# Side-chain replacements in a minibinder against a PTS EIIB domain

The target was a PTS EIIB type-3 domain-containing protein from Bacillota, and the sequence used may represent one domain of it. Its binding site combined two loops with neighbouring helix and strand residues.

Target sequence: MAQLKIALFCSGGMSSSLAGANMQKVFDKEGKDVQVDAYDLGMVDEVGDEVDVIMLAPQISWDYDAVKKSFPDKKVIKLTMQEFGSMSGQVLIDRLTKEGIEYE

Starting minibinder, 81 residues: SLYNALFEVLFVVYNKKTGNVLFFDTMLIRGKELRERVERHLSMHEKMILSEIKEKEEEGDTARVEELKNAGILVFIRRIN

Predicted starting complex, target first:
């Protein structure tokens, strides 16, 4: 089965790398075959086609419509201040479940 | 020269009425880019707040909307080298 690949995009701050790493830790602990990588927004055109899910940090959320239009076949999630600000891997993963995203 | 100096920049979104921190963000910026990037990120954080207000209005969460309408942004900048 193909691995689920998630790209988390942010404004280039260190917080996105921590948020992505915390998600990865939860997936690894639960034995789920999911890869989470964090990128700055400038990478979205290079990475968007390579992943299954695009998660956008709230400080770049005004790009949501443009990203969704550019990647209509991908799940694009706009994170809230509370979700991203928590830095909790489980909170971010719960958002995936809420959006109906399944993984093994 | 400050042109090549490295600065740590912290953006803090806080509730002006209670003092509670609502969000924060940190980044490293070279002096040559400092003014431009701080101005860009201030605008980005302002847009983030407005976007979340709209979403919480649609959800009917009036307490959160009022909290976000009272939000302020502080910027802290320090040279690290």

On the target, one loop held S11, G12 and G13, the other ran from P58 to W62, and a further patch lay between K78 and G85. The binder faced the site mainly with its second strand and first helix.

All structures and binding effects described here were predicted computationally, and none was measured. Each mutant was made from, and compared with, the best design up to that point, called the working design.

## 1. M48F

Replacing M48 in the binder's first helix with phenylalanine reduced predicted binding. The methionine had packed against target P58, Q59 and M81, whereas the mutant could not be placed reliably. A rigid ring may have fitted poorly where a flexible chain could adapt.

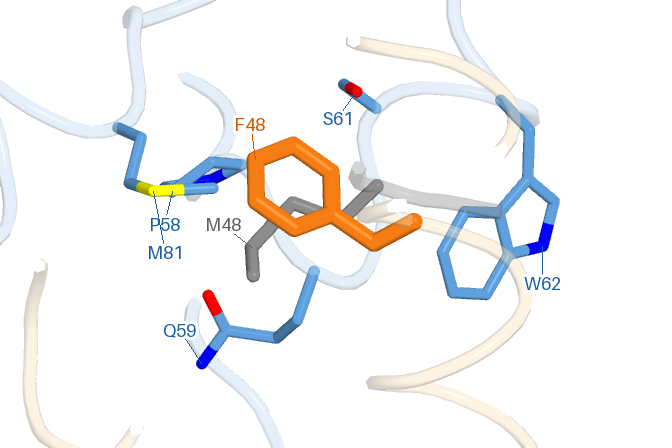
Binder M48F beside target P58, Q59 and M81, with the old side chain gray, the new one orange and target residues blue. Each close-up shows one of several predicted models, with close polar atoms joined by dashes; the text follows the consensus of the predictions, so the two can differ.

## 2. R64L

R64L, in the second helix, left predicted binding essentially unchanged and was not kept. Arginine had rested against target Q82, which leucine only grazed, suggesting that this contact contributed little.

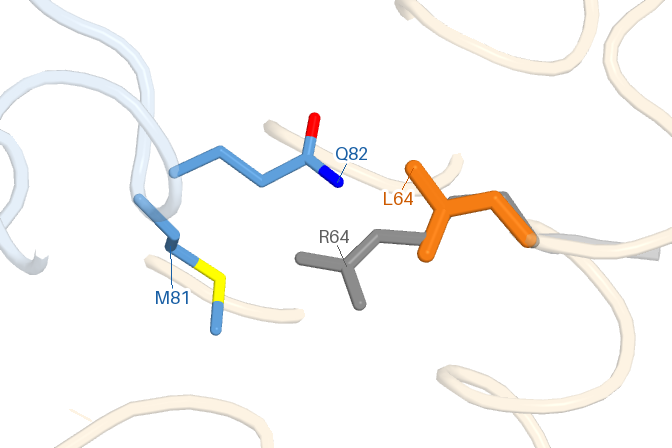
Binder R64L near target M81 and Q82.

## 3. M27Y

Predicted binding improved with M27Y in the second strand. Methionine had made no stable target contact, but tyrosine lay against target S11, G12 and G13 and hydrogen-bonded to S11. Glycines leave their backbone accessible, which probably suited a flat ring with a polar tip.

Nearby, binder D25 gained contact with target G13 and a hydrogen bond to the M14 backbone, while binder F24 reached target M87. This mutant became the working design.

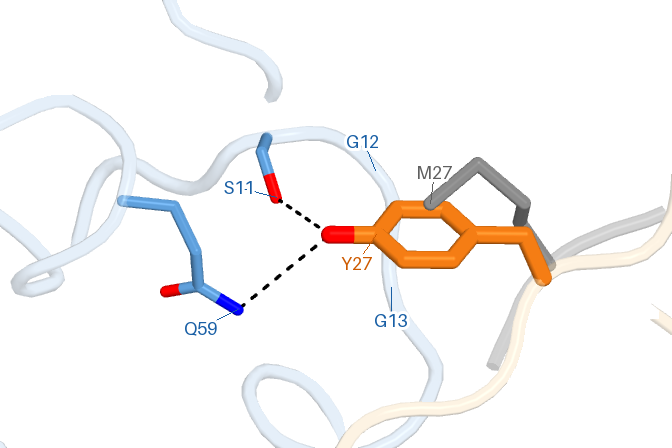
Binder M27Y beside target S11, G12 and G13.

## 4. T26H and H45L

Together, T26H in the second strand and H45L in the first helix greatly reduced predicted binding. H26 retained threonine's packing and backbone hydrogen bond with target M14, but L45 scarcely reached target Q59, where histidine had packed. The contacts recently gained by binder F24 and D25 also disappeared. The strand may have shifted, although neither replacement could be blamed individually.

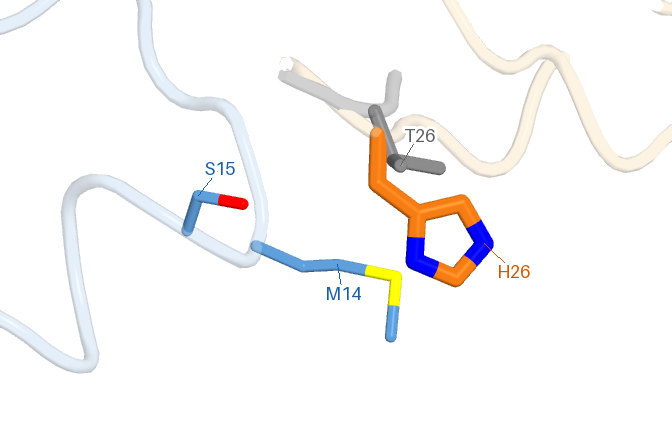
Binder T26H beside target M14 and S15.

## 5. M48H and K56H

The first-helix replacements M48H and K56H sharply reduced predicted binding. No dependable bound arrangement emerged. M48 had nestled against target P58, Q59 and M81, while K56 had only brushed target T80. That made position 48 the likelier cause, though this pair could not establish it.

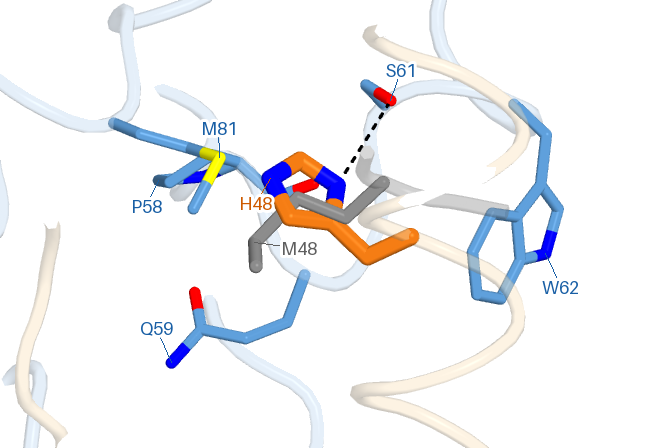
Binder M48H near target P58, Q59 and M81.

## 6. M44D and H45F

Combining M44D and H45F in the first helix improved predicted binding. M44 had contacted target S11 and Q59, whereas D44 lay against target W62. F45 preserved histidine's contact with target Q59, and binder L68 lost its contact with target M81.

Phenylalanine may have offered a better packing face while aspartate suited a partly exposed position, but their contributions were not separated. Both joined Y27 in the working design.

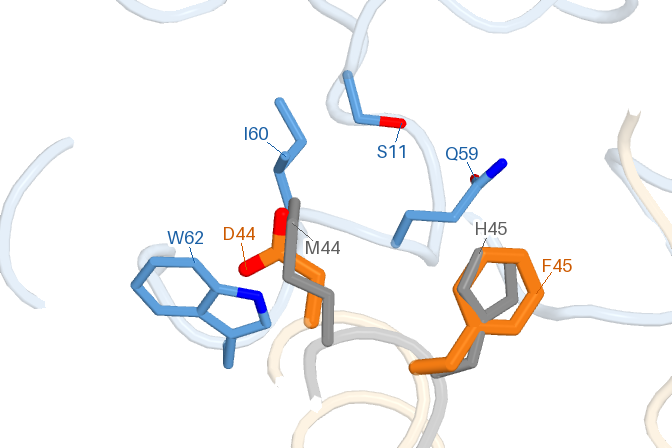
Binder M44D and H45F with target S11, Q59 and W62.

## 7. M48N

With M48N, predicted binding was greatly reduced. Methionine's packing against target P58, Q59 and M81 gave way to an uncertain placement of the binder. Asparagine was probably too short and polar for this largely nonpolar patch.

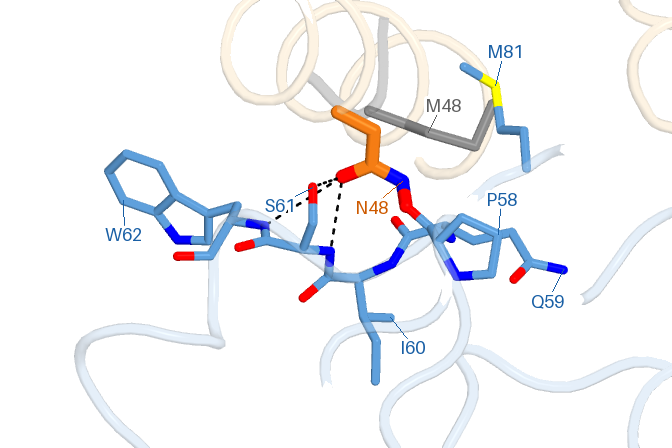
Binder M48N beside target P58, Q59 and M81.

## 8. K56S

Predicted binding was about the same after K56S in the first helix. Lysine's marginal contact with target T80 vanished, and binder H41 picked up a contact with target S11. The long, charged side chain appeared dispensable, but the working design retained it.

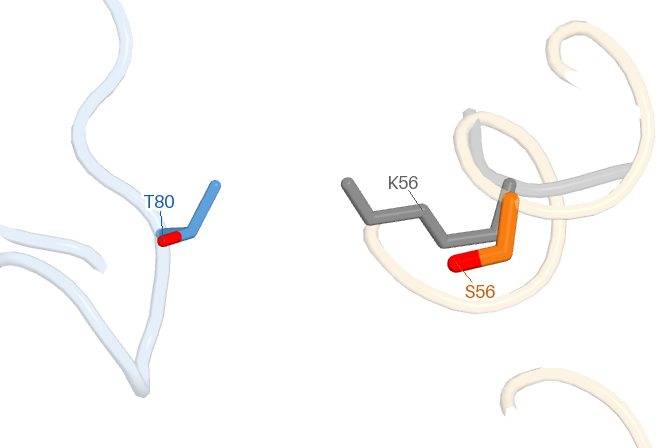
Binder K56S near target T80.

## 9. F45G

F45G caused a large reduction in predicted binding. The ring that had covered target Q59 was gone, and the complex could not be modelled with confidence. Glycine both removes packing surface and tends to destabilize helices, so either effect could have contributed.

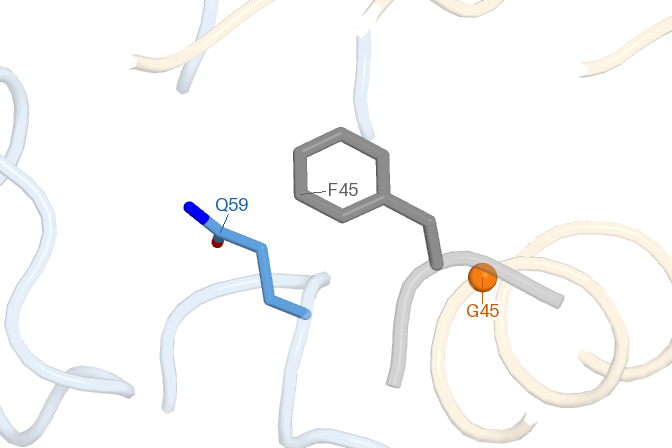
Binder F45G beside target Q59.

## 10. E55D

Shortening a first-helix side chain through E55D improved predicted binding. E55 had formed a salt bridge with target K78 in the starting design, but hardly reached it in the working design. D55 formed that bridge again. Since both residues carry the same charge, the shorter chain presumably positioned its carboxylate better. The replacement was carried forward.

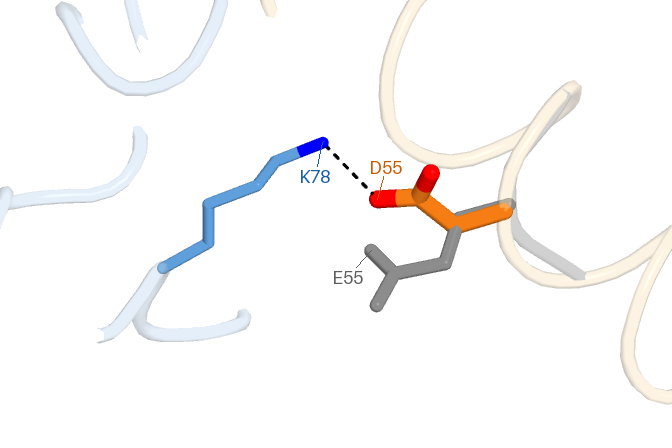
Binder E55D beside target K78.

## 11. M48H

On its own, M48H greatly reduced predicted binding. Once again, losing the methionine that met target P58, Q59 and M81 left no reliable bound structure. Histidine's rigid, polar ring seemed ill suited here, supporting the suspicion raised by mutant 5.

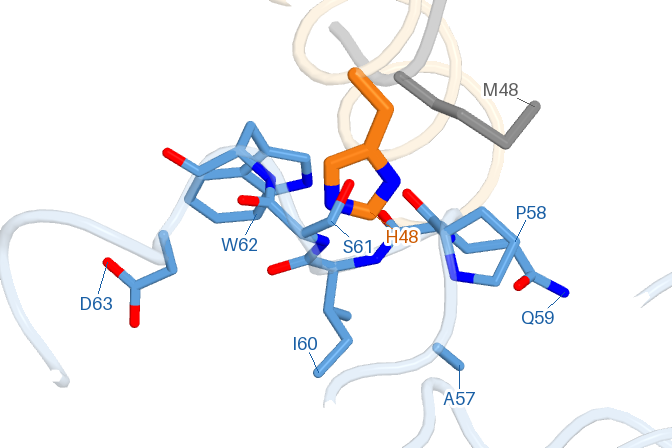
Binder M48H, laid onto the earlier design's pose, near target P58, Q59, S61 and W62.

## 12. Y27H

Predicted binding was reduced by Y27H. Histidine still touched target G13 but lost tyrosine's packing on S11 and G12 and its hydrogen bond to S11. Binder L68 regained contact with target M81, evidently without compensating. The smaller ring probably could not span the loop.

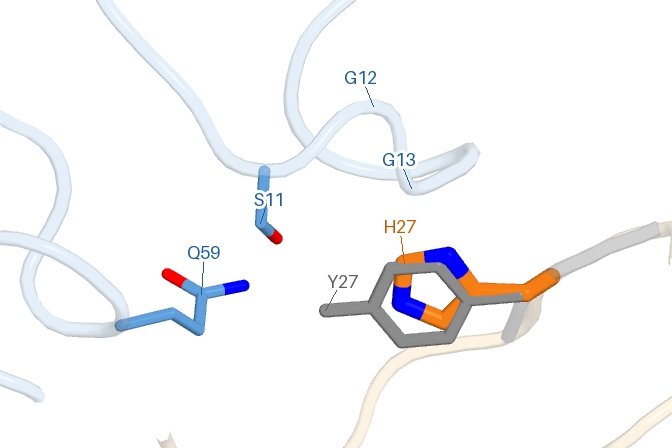
Binder Y27H beside target S11, G12 and G13.

## 13. D44S and R64H

The mutant carrying D44S and R64H showed reduced predicted binding. D44 had packed against target W62, whereas serine only skimmed target Q59 and W62. H64 lost arginine's contact with target Q82. The earlier tolerance of R64L pointed toward position 44, but neither replacement was tested alone.

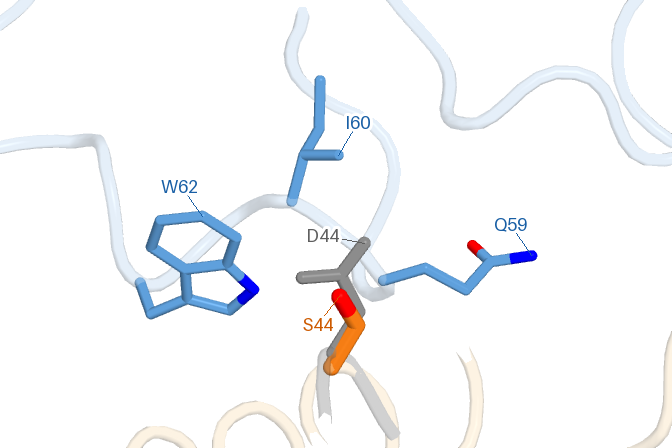
Binder D44S near target Q59, I60 and W62.

## 14. F45D

Introducing a negative charge with F45D reduced predicted binding. Aspartate made only glancing contact with target Q59, where the ring had packed. Binder Y27, L28 and D44 also lost their packing on target S11, M14 and W62, respectively, although binder L68 regained target M81. These scattered changes suggested that F45 helped to seat the wider interface.

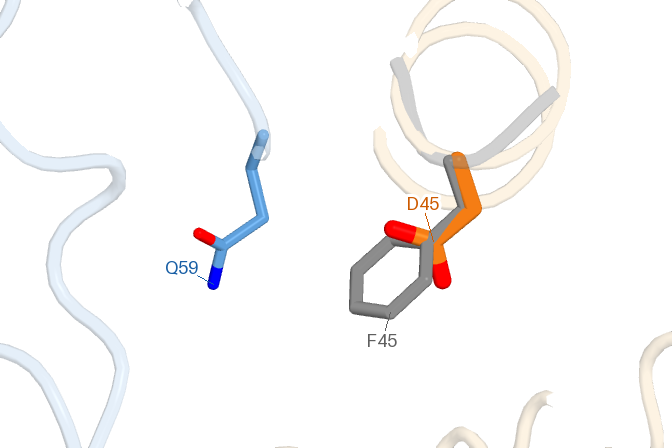
Binder F45D beside target Q59.

## 15. F23S and D44T

Predicted binding was sharply reduced when F23S in the second strand accompanied D44T in the first helix. F23 had spanned target P58, Q59, M81, F84 and G85, and D44 had touched target W62. The mutant gave no trustworthy placement. Stripping a large ring from a hydrophobic patch was a plausible cause, though D44T may have contributed.

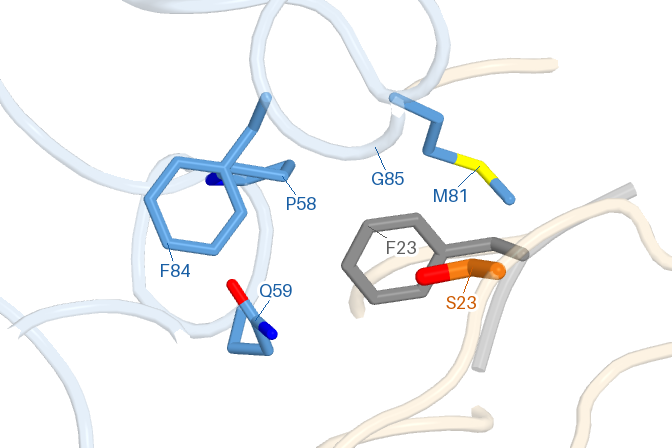
Binder F23S among target P58, Q59, M81, F84 and G85.

## 16. Y27L and S51Q

Pairing Y27L with the first-helix replacement S51Q greatly reduced predicted binding. Of tyrosine's contacts, leucine kept only target G13. Q51 packed against target S61 and W62 but lacked serine's hydrogen bond to target K78.

Binder D25 also lost its packing on target S15 and its bond to the M14 backbone, while binder H41 gained a bond to the target S11 backbone. Lost hydrogen bonds at either replaced position could have mattered.

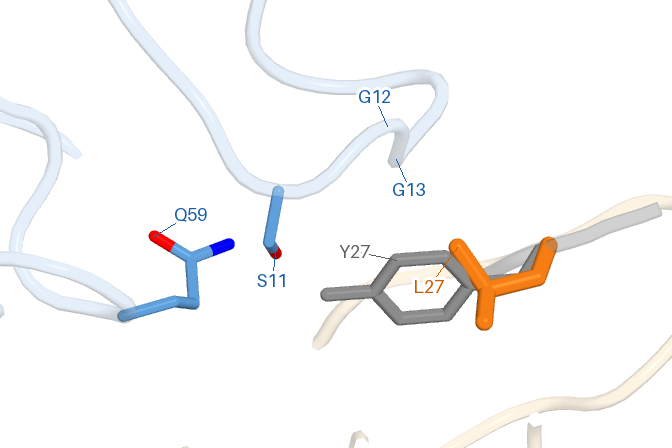
Binder Y27L beside target S11, G12 and G13.

## 17. Y27M

Restoring the starting residue with Y27M reduced predicted binding by a wide margin. Methionine touched target G13 but neither S11 nor G12. Binder D25, T26 and S51 lost their packing on target S15, M14 and W62, respectively. As with histidine and leucine, contact with target G13 alone seemed a poor substitute for tyrosine's coverage and hydrogen bond.

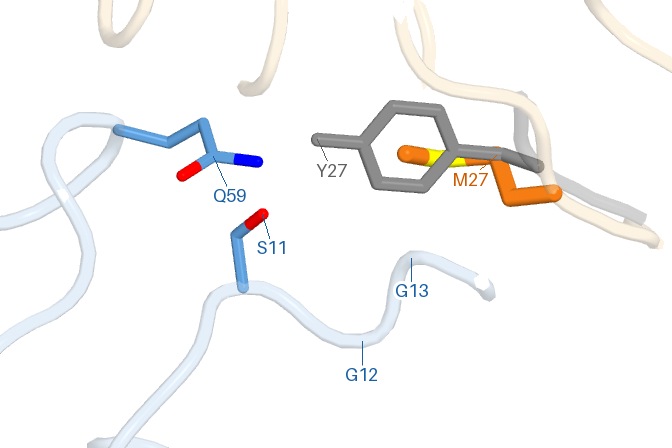
Binder Y27M beside target S11, G12 and G13.

## 18. D25E

D25E in the second strand left predicted binding effectively unchanged and was not adopted. Glutamate kept aspartate's hydrogen bonds to the target M14 and S15 backbones and to the S15 and Q59 side chains. It still packed against target G13, though no longer against S15. The network apparently accommodated either acid.

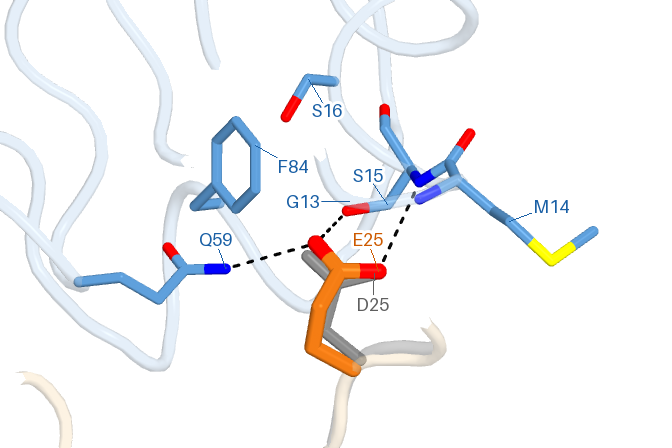
Binder D25E with target G13, M14, S15 and Q59.

## The final design

The best design overall was mutant 10, which carried M27Y, M44D, H45F and E55D. Its predicted binding was greatly improved over the start, and its interface was modelled with confidence.

Final sequence: SLYNALFEVLFVVYNKKTGNVLFFDTYLIRGKELRERVERHLSDFEKMILSEIKDKEEEGDTARVEELKNAGILVFIRRIN

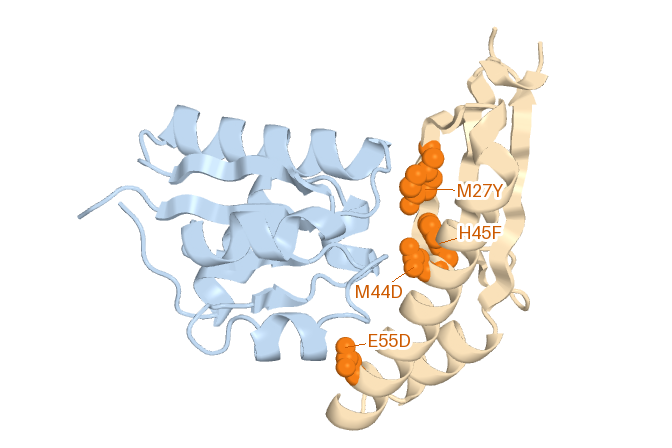
The whole final complex, with the target pale blue, the binder pale orange and side chains that differ from the start as orange spheres.

## What this target wanted from a binder

The predictions favored a hydrophobic centre, with binder F23 and a flexible M48 against target P58, Q59 and M81, and F45 alongside on target Q59. On the binder's second strand, they favored tyrosine at 27 to cover the target's S11–G13 loop, and either acid at 25 to accept hydrogen bonds. Binder T26 added a backbone hydrogen bond to target M14.

Around this centre, the preferred design placed binder D44 against target W62, while binder S51 and a short, acidic D55 engaged target K78. Support for F23, D44 and S51 came only from their contacts and from paired replacements. Binder positions 56 and 64 each tolerated the one replacement tested there alone.

The predictions argued against rings or polar residues at binder position 48, glycine or aspartate at 45, and side chains at 27 that could not both span the target loop and hydrogen-bond to its S11.